Mutations in a minibinder directed at an Acidocella AadR/Crp/Fnr regulator

A phenylalanine on a beta strand offered an aromatic surface amid the many charged residues of the binding site. The target was a cAMP-binding transcriptional regulator of the AadR/Crp/Fnr family from Acidocella, and the binder was a helical protein of 63 residues. All structures and binding outcomes described here were computed by a predictive model, and none was measured.

Target sequence: MSATMMLQKAGYETGMMPPGLMRPAFAEVQALLHFTADESILSEGDEAGWMYRLVSGMARGCKFMADGRRHIDAFYRPGDVFGFELGGEHQLSVEAVTACTLVKLRRPGLESGADAAQLCHYAMRSLAHAQAHAQLLGRCSAGQKLAAFLLEMSANQQGEVLELLMARHDIADYLGLTVETVSRTMAQLEKEGAVKLIAARRIRIVSRRGLAALCG

Starting binder sequence: SPLKLTKKQGLEFAKLTYEARAFGTAKEKRALRDFVRANPRGARTFYADNPELYRRVLELTGL

Predicted complex (target, then binder):
């Protein structure tokens, strides 16, 4: 065993290897950022110099329209990445829904196959969601839209009770409905026995199969 | 003041308009008013094709 190998083993065993050596240049851009509810994280039209990974809380991607309305394209959860436009300007504004923390990420060079594959993974997930969301907006009734939304929000939750982290006006702008329609449709789902409204932001899903059947 | 808002100013104006209409607190109305005061010609031109919305903006801001 060479002296070089012995020194390497000693370094590993004592934990003397600096953390930055185990985290290539990518780690140098992982400064932790904190935001409070409704705070702007990035704005449409800003230079697209950085990406972000959500660490805790929830954020929303949205556009503010010239007719005075807002459209919400996506809700971001811990682990989601956004802001990965390939140059130019950000195409969405992103705002905190709850208090949240983010890691600021350097845009990867396409020379690294691993970085390109990871970026492609997030881009393809975002595309699939956007395609599904467009179908929902274009073809579904209010009942189908809300049922699909509740299923989407519950996908990573254990148990029957769904915690909704967003206000009804955020749900409305995500589904292309009015706040009144969201509220009326939620009450109708409860009357039909698909859900039970426990509190303003807490819903028991009585039958996932029943909600899925409403989505068609 | 310039006759037209820049692209970034237009996006900001649309956001401020939404917030004042949706929430309507003194903070949102003041922010909208400050924007219109700083950009009077551009604000009017931005909503030229929607005069009802522009009238609502003036109503919300007291301008």
């Amino acid at each position: 065993m060479s002296a070089t190998m012995m020194l390497q083993k000693a370094g590993y065993e004592t934990g003397m290897m600096p953390p930055g050596l185990m985290r290539p240049a990518f780690a140098e851009v992982q400064a932790l950022l904190h935001f409070t509810a409704d705070e702007s994280i990035l704005s449409e039209g800003d230079e697209a110099g950085w990406m972000y990974r959500l660490v805790s809380g929830m954020a929303r991607g949205c556009k503010f329209m010239a007719d005075g309305r807002r459209h919400i394209d996506a809700f971001y959860r811990p682990g989601d990445v956004f802001g990965f436009e390939l140059g130019g300007e950000h195409q969405l504004s992103v705002e905190a829904v709850t208090a949240c923390t983010l890691v600021k990420l350097r845009r990867p060079g396409l020379e690294s196959g691993a970085d390109a594959a990871q970026l492609c993974h997030y881009a393809m997930r975002s595309l699939a969601h956007a395609q599904a969301h467009a179908q929902l907006l274009g073809r579904c009734s209010a009942g189908q839209k809300l049922a699909a939304f509740l299923l989407e929000m519950s996908a990573n939750q254990q148990g029957e009770v769904l915690e909704l982290l967003m206000a009804r006006h955020d749900i409305a702008d995500y589904l292309g409905l009015t706040v009144e329609t969201v509220s009326r449709t939620m009450a109708q789902l409860e009357k039909e026995g698909a859900v039970k409204l426990i509190a303003a932001r807490r819903i028991r899903i009585v039958s996932r199969r029943g909600l899925a059947a409403l989505c068609g | 003041s310039p006759l037209k808002l820049t692209k970034k100013q237009g996006l900001e104006f649309a956001k401020l308009t939404y917030e004042a209409r949706a929430f309507g607190t003194a903070k949102e109305k003041r922010a909208l008013r400050d924007f219109v005061r700083a950009n009077p010609r551009g604000a009017r031109t931005f909503y030229a094709d929607n005069p009802e919305l522009y009238r609502r903006v003036l109503e919300l801001t007291g301008l």

In the starting model, binder helix 1 placed A14, K15 and Y18 against that phenylalanine, target F64. Binder K7, K8 and K15 formed salt bridges with target E89, D46 and E95, respectively. From binder helix 3, F46 and Y47 rested on target loop residue A66, and L53 in helix 4 met the neighboring D67. Each round was compared with the parent sequence, the best design up to that point.

Round 1 introduced T17F in helix 1, where the threonine had only grazed target G68. The variant was expected to be a stronger binder and became the parent sequence. The new ring lay against target D67 and G68, probably covering surface that threonine was too short to reach. Elsewhere, binder Y47 gained a hydrogen bond to the target A66 backbone, and binder E19 no longer sat near the like-charged target E95. Binder Y18 picked up contact with G68 but lost its hydrogen bond to target D173.

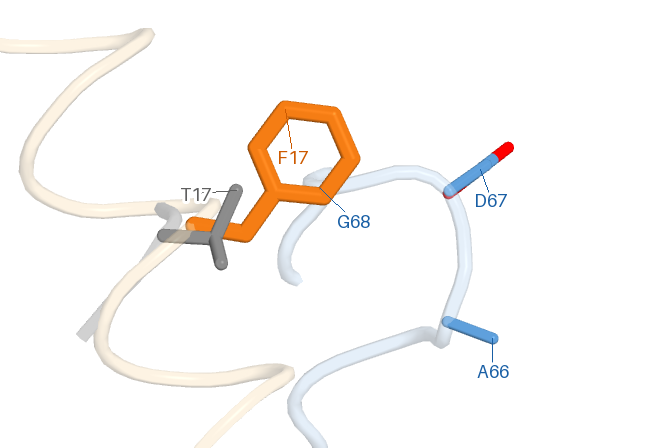
Binder T17F beside target A66, D67 and G68, with the old side chain in gray, the new one in orange and target residues in blue. Each close-up shows one of several predicted models, with close polar atoms joined by dashes; the text counts only contacts that most of the models share.

Round 2 tested Y18Q. This helix 1 tyrosine had nestled against target F64, G68, R69 and R70 and formed a hydrogen bond with R70. The mutation was predicted to destabilize the complex greatly and was dropped. The binder could no longer be placed reliably on the target. Glutamine can form hydrogen bonds, so the missing feature was probably the broad aromatic ring.

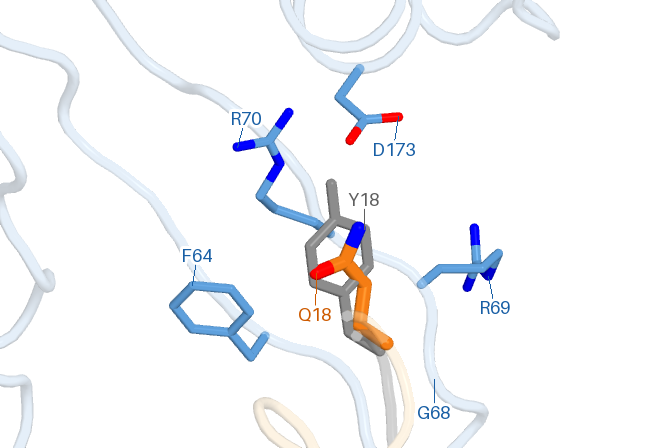
Binder Y18Q with target F64, G68, R69, R70 and D173.

In round 3, R21S shortened a helix 1 arginine that had hydrogen-bonded to the target D67 backbone and leaned on G68. The change was predicted to be neutral, and the parent sequence stayed. Serine kept only a faint contact with G68, suggesting that the arginine's interactions added little overall.

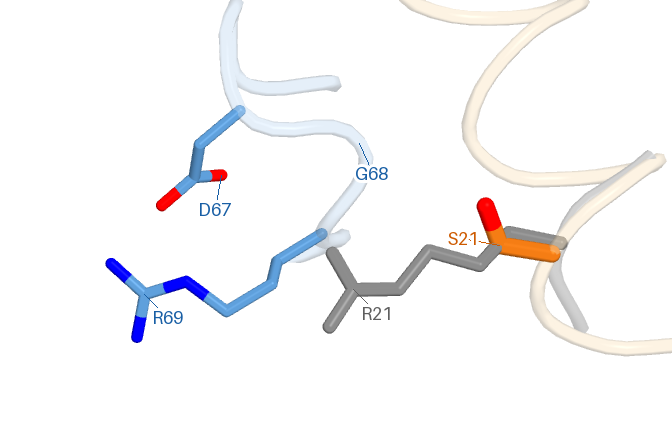
Binder R21S near target D67, G68 and R69.

Round 4 made Y18E, replacing the ring that spanned target F64 and G68 through R70. The variant was expected to be a far weaker binder and was set aside. Its position on the target was uncertain, so no new contacts could be assigned. Because uncharged glutamine had also fared badly, loss of the ring was a likelier common cause than the added charge.

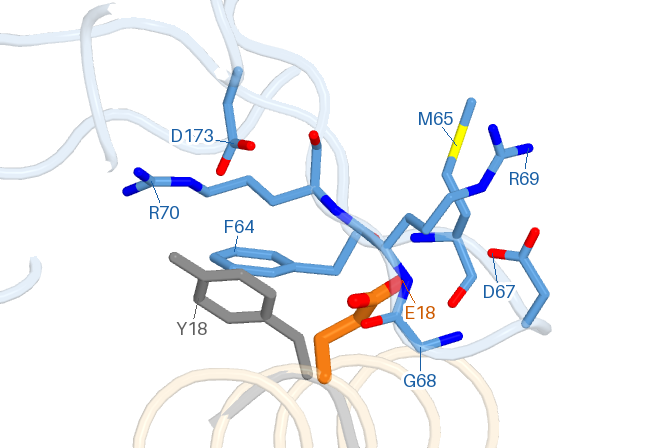
Binder Y18E, superimposed on the parent's pose, among target F64, M65, D67 to R70 and D173.

Round 5 added a hydroxyl through A22S, at a helix 1 alanine that just brushed target H169. This was predicted to be harmless but was not retained. Serine touched H169 just as lightly, and its hydroxyl apparently found no useful partner.

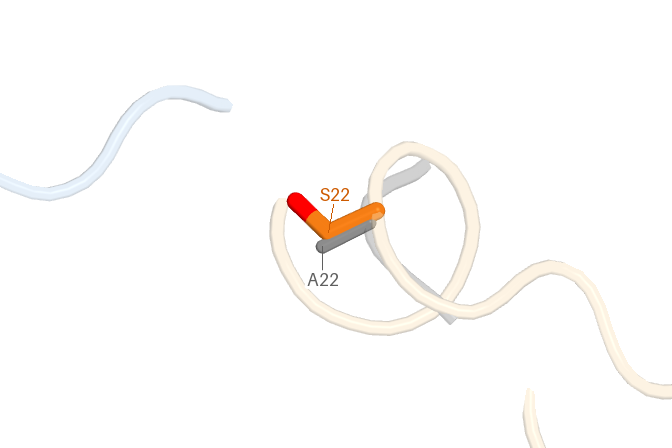
Binder A22S, with no target residue near enough to be drawn.

In round 6, F23S removed the next side chain along helix 1, a ring in only marginal contact with target H169 in the parent sequence. It was expected neither to help nor to hurt, and the parent was kept. Serine made no lasting target contact, and binder E19 again approached target E95. The phenylalanine had seemingly contributed little.

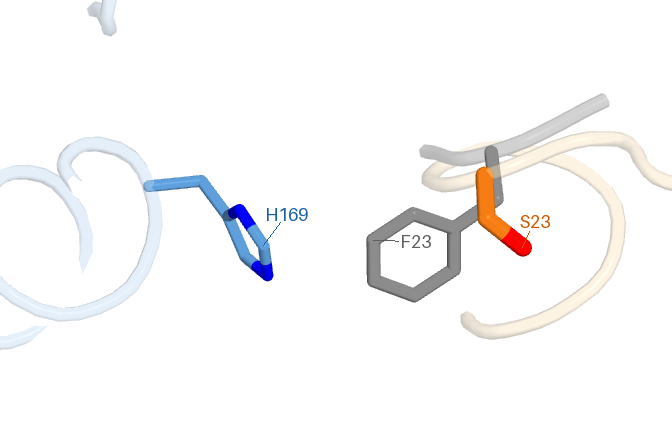
Binder F23S and target H169.

Round 7 combined A14T and R21H in helix 1. The alanine had rested on target F64, and the arginine had engaged the target D67 backbone and G68. The pair was predicted to be strongly deleterious and was discarded. Threonine hydrogen-bonded to the F64 backbone and contacted F64 and M65, histidine scarcely reached G68, and binder F46 lost contact with target A66. A beta-branched threonine may have fitted poorly in this helix, but neither mutation was tested alone.

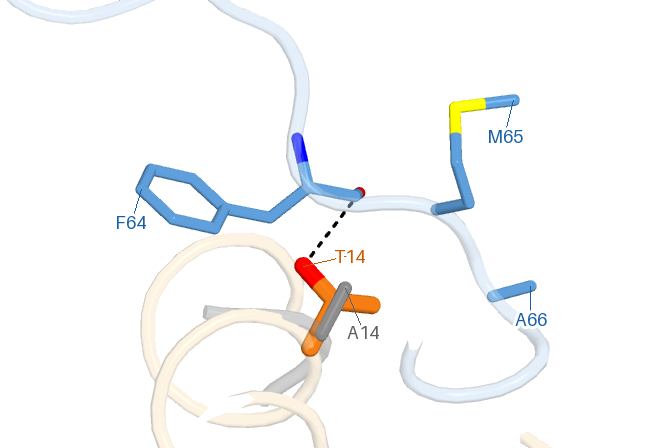
Binder A14T beside target F64, M65 and A66.

Round 8 paired K8E with R21N, changing the helix 1 lysine that bridged to target D46 and the arginine beside target D67 and G68. Together they were expected to hurt, and neither was kept. Glutamate had no consistent target partner, while asparagine only skimmed G68. Since serine had been tolerated at position 21, the charge reversal near D46 was the more plausible cause, although it was not isolated.

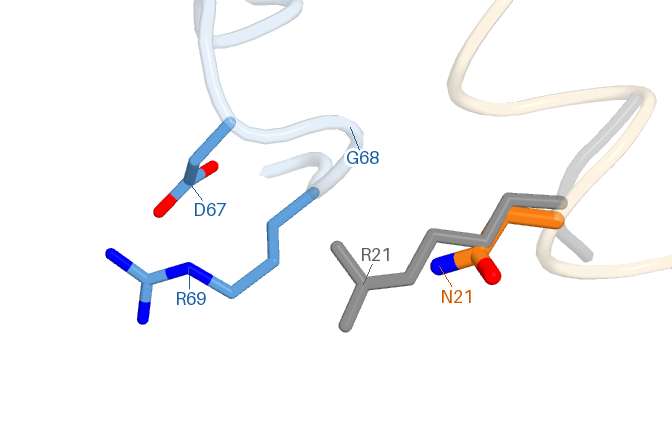
Binder R21N with target D67, G68 and R69.

In round 9, F17V replaced the ring lying over target D67 and G68. The variant was expected to be a weaker binder, so phenylalanine remained. Valine hardly reached G68, much like the original threonine. Binder Y18 regained its hydrogen bond to target D173, and binder E19 returned to the vicinity of target E95. Hydrophobic character alone thus seemed insufficient at position 17 without the reach of a larger side chain.

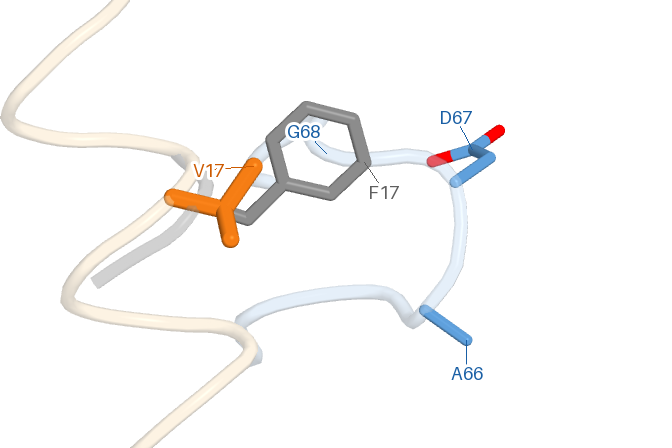
Binder F17V next to target A66, D67 and G68.

Round 10 introduced K8Y and K15R. K8 had paired with target D46, while K15, also in helix 1, had lain along target F64 and paired with E95. The combination was predicted to destabilize the complex and was rejected. Tyrosine made no persistent contact, and arginine stayed on F64 but formed no salt bridge despite its positive charge. Losing either ion pair could have accounted for the result.

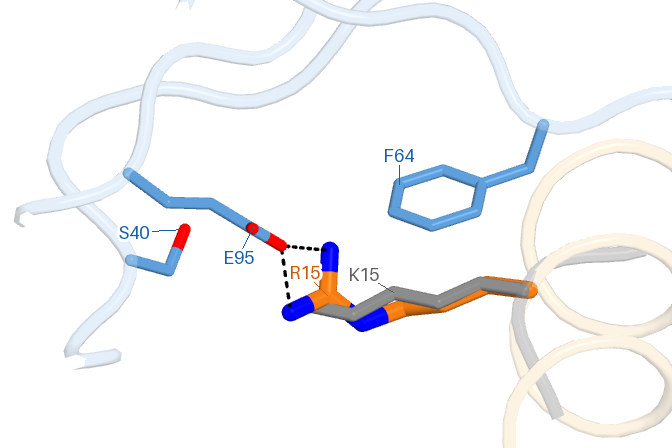
Binder K15R with target S40, F64 and E95.

Round 11 tested F23Q at the ring that lightly touched target H169. The mutation was predicted to be neutral and was not carried forward. Glutamine did not settle against the target, and binder E19 drew near target E95. As with serine, there was apparently little contact to lose.

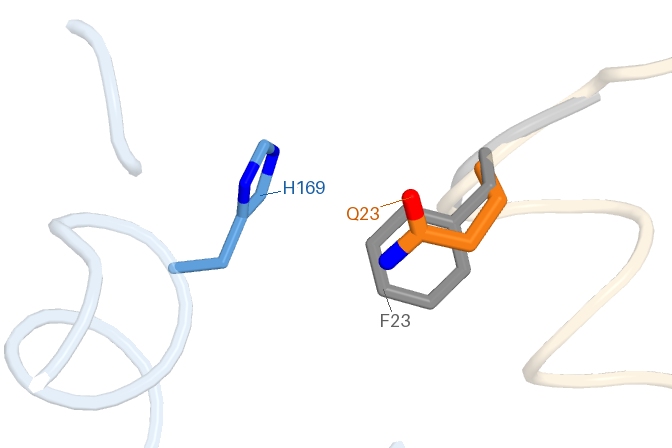
Binder F23Q near target H169.

In round 12, L53I altered the helix 4 leucine resting against target D67. The exchange was predicted to be harmless, leaving the parent sequence unchanged. Isoleucine preserved the contact, which suggested that this spot accepted either branching pattern in an aliphatic side chain of that size.

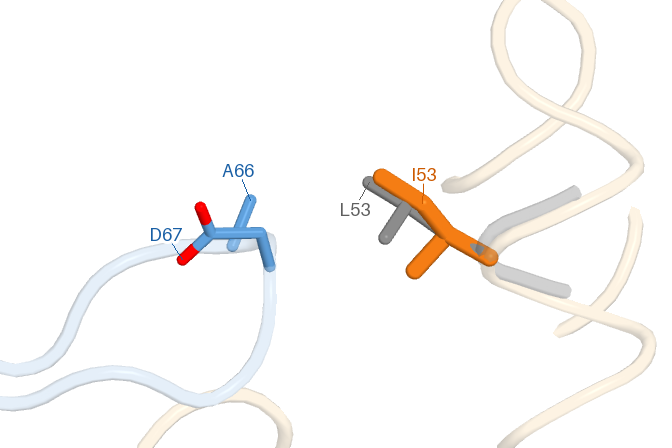
Binder L53I beside target A66 and D67.

Round 13 brought together G10I and F23Y in helix 1. The glycine had made no regular target contact, and the phenylalanine had just reached target H169. The pair was predicted to be beneficial, and both entered the parent sequence. Tyrosine sat more fully against H169, whereas isoleucine still lacked a target partner. The hydrogen bond from binder R21 shifted from the backbone of target D67 to that of G68, and binder Y47 lost its packing against target A66. The closer fit at H169 may have helped, as may replacing a flexible glycine within a helix, but the two effects were not separated.

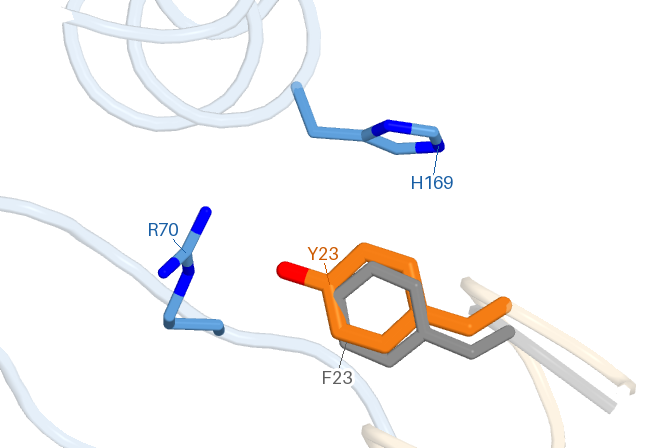
Binder F23Y with target R70 and H169.

Round 14 made K15L at the lysine that contacted target F64 and bridged to E95. The variant was expected to be a much weaker binder and was dropped. Leucine maintained contact with F64 but could not form the salt bridge, and binder Y23 lost its packing against target H169. A positive charge suitably placed for E95 therefore seemed important, consistent with the earlier arginine variant, which had also lacked that bridge.

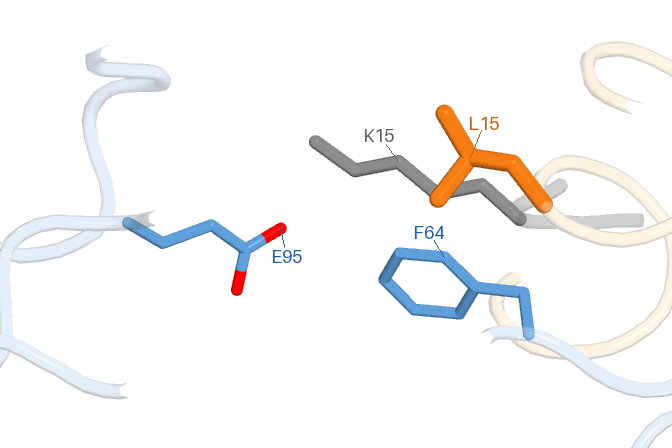
Binder K15L alongside target F64 and E95.

Round 15 combined K7R, at the helix 1 lysine paired with target E89, and Y18E. In this parent, the tyrosine had covered target F64 and G68 through R70 and hydrogen-bonded to R70 and D173. The mutations were predicted to destabilize the complex severely and were not kept. No dependable binding arrangement emerged. Y18E alone had done the same to an earlier parent and probably sufficed here, leaving the effect of K7R unknown.

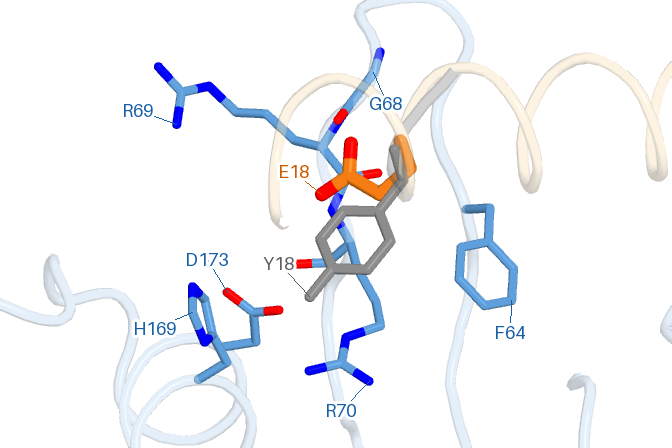
Binder Y18E, overlaid on the parent's pose, with target F64, G68 to R70, H169 and D173.

In round 16, A14K lengthened the small side chain that had rested on target F64. It was predicted to stabilize the complex and was adopted into the parent sequence. Lysine hydrogen-bonded to the F64 backbone and extended along F64, M65 and A66. Binder L11 moved from target E44 to S43, binder Y47 settled back on A66, and the hydrogen bond from binder R21 returned to target D67. The threonine variant had also bonded to the F64 backbone, so the advantage may have come from a long, unbranched chain able to follow the target surface.

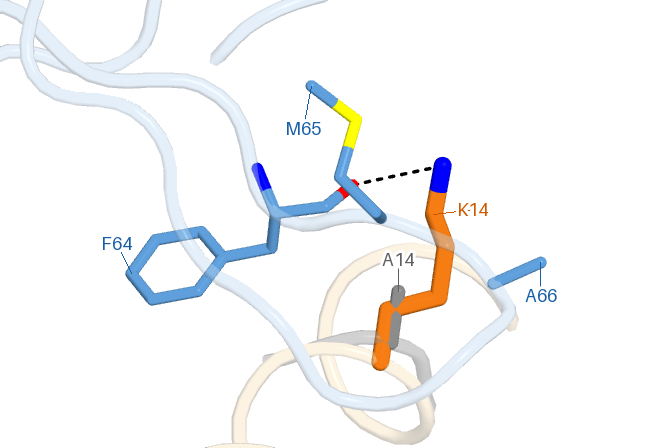
Binder A14K with target F64, M65 and A66.

Round 17 repeated R21S in the new parent, where the arginine again contacted the target D67 backbone and G68. It was predicted to be neutral, and arginine was retained. Serine only grazed G68, while binder R56 gained a hydrogen bond to the D67 backbone. That bond may have compensated, although serine had been tolerated earlier without it.

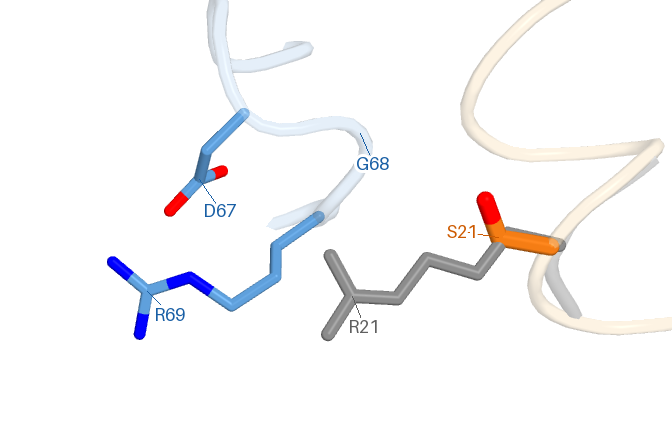
Binder R21S alongside target D67, G68 and R69.

Round 18 tested R21K at the same arginine facing target D67 and G68. The variant was expected to bind about as well as the parent sequence and did not replace it. Lysine reproduced both the backbone hydrogen bond and the G68 contact, presumably because it too is a long, flexible hydrogen bond donor.

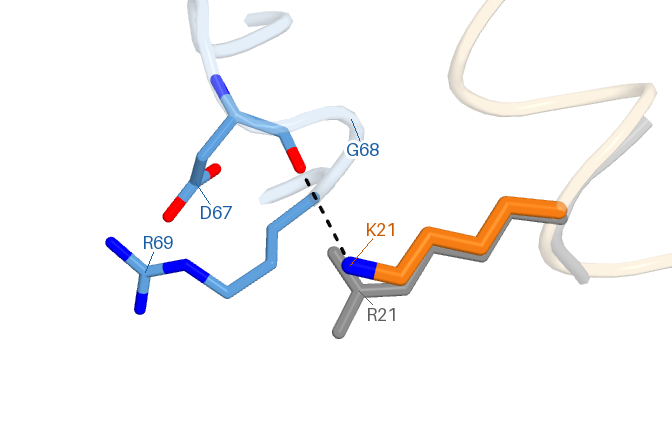
Binder R21K near target D67, G68 and R69.

The best design overall came from round 16 and carried G10I, A14K, T17F and F23Y. It was expected to be a far stronger binder than the starting design, and its interface was modelled with confidence.

Final binder sequence: SPLKLTKKQILEFKKLFYEARAYGTAKEKRALRDFVRANPRGARTFYADNPELYRRVLELTGL

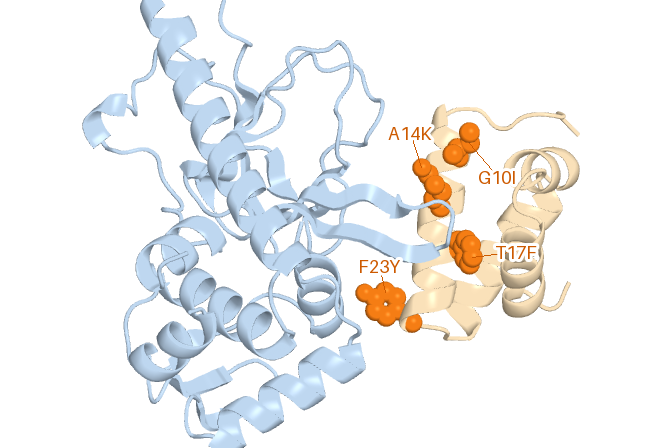
The whole final complex, with the target in pale blue, the binder in pale orange and side chains that differ from the start as orange spheres.

Taken together, the predictions favored a helix that covered the target from F64 to R70. Binder position 18 called for tyrosine, whose ring spanned this stretch and which hydrogen-bonded to target R70 and D173. Position 17 favored a large aromatic side chain over target A66 to G68. Lysine was preferred at position 14, where it followed target F64 to A66, and at position 15, where it combined contact with F64 and a salt bridge to target E95. Binder F46, Y47 and L53 flanked the target loop at A66 and D67, and binder K7 paired with target E89.

Isoleucine at binder position 10 and tyrosine at 23 were favored as a pair, while positions 21, 22, 23 and 53 tolerated the single mutations tried. The predictions argued against glutamine or glutamate at 18, a short branched residue at 17, and loss of the salt bridge at 15. More tentatively, they disfavored threonine at 14 and replacement of K8, since those changes were tested only in pairs and the K8 salt bridge was not among the final design's contacts.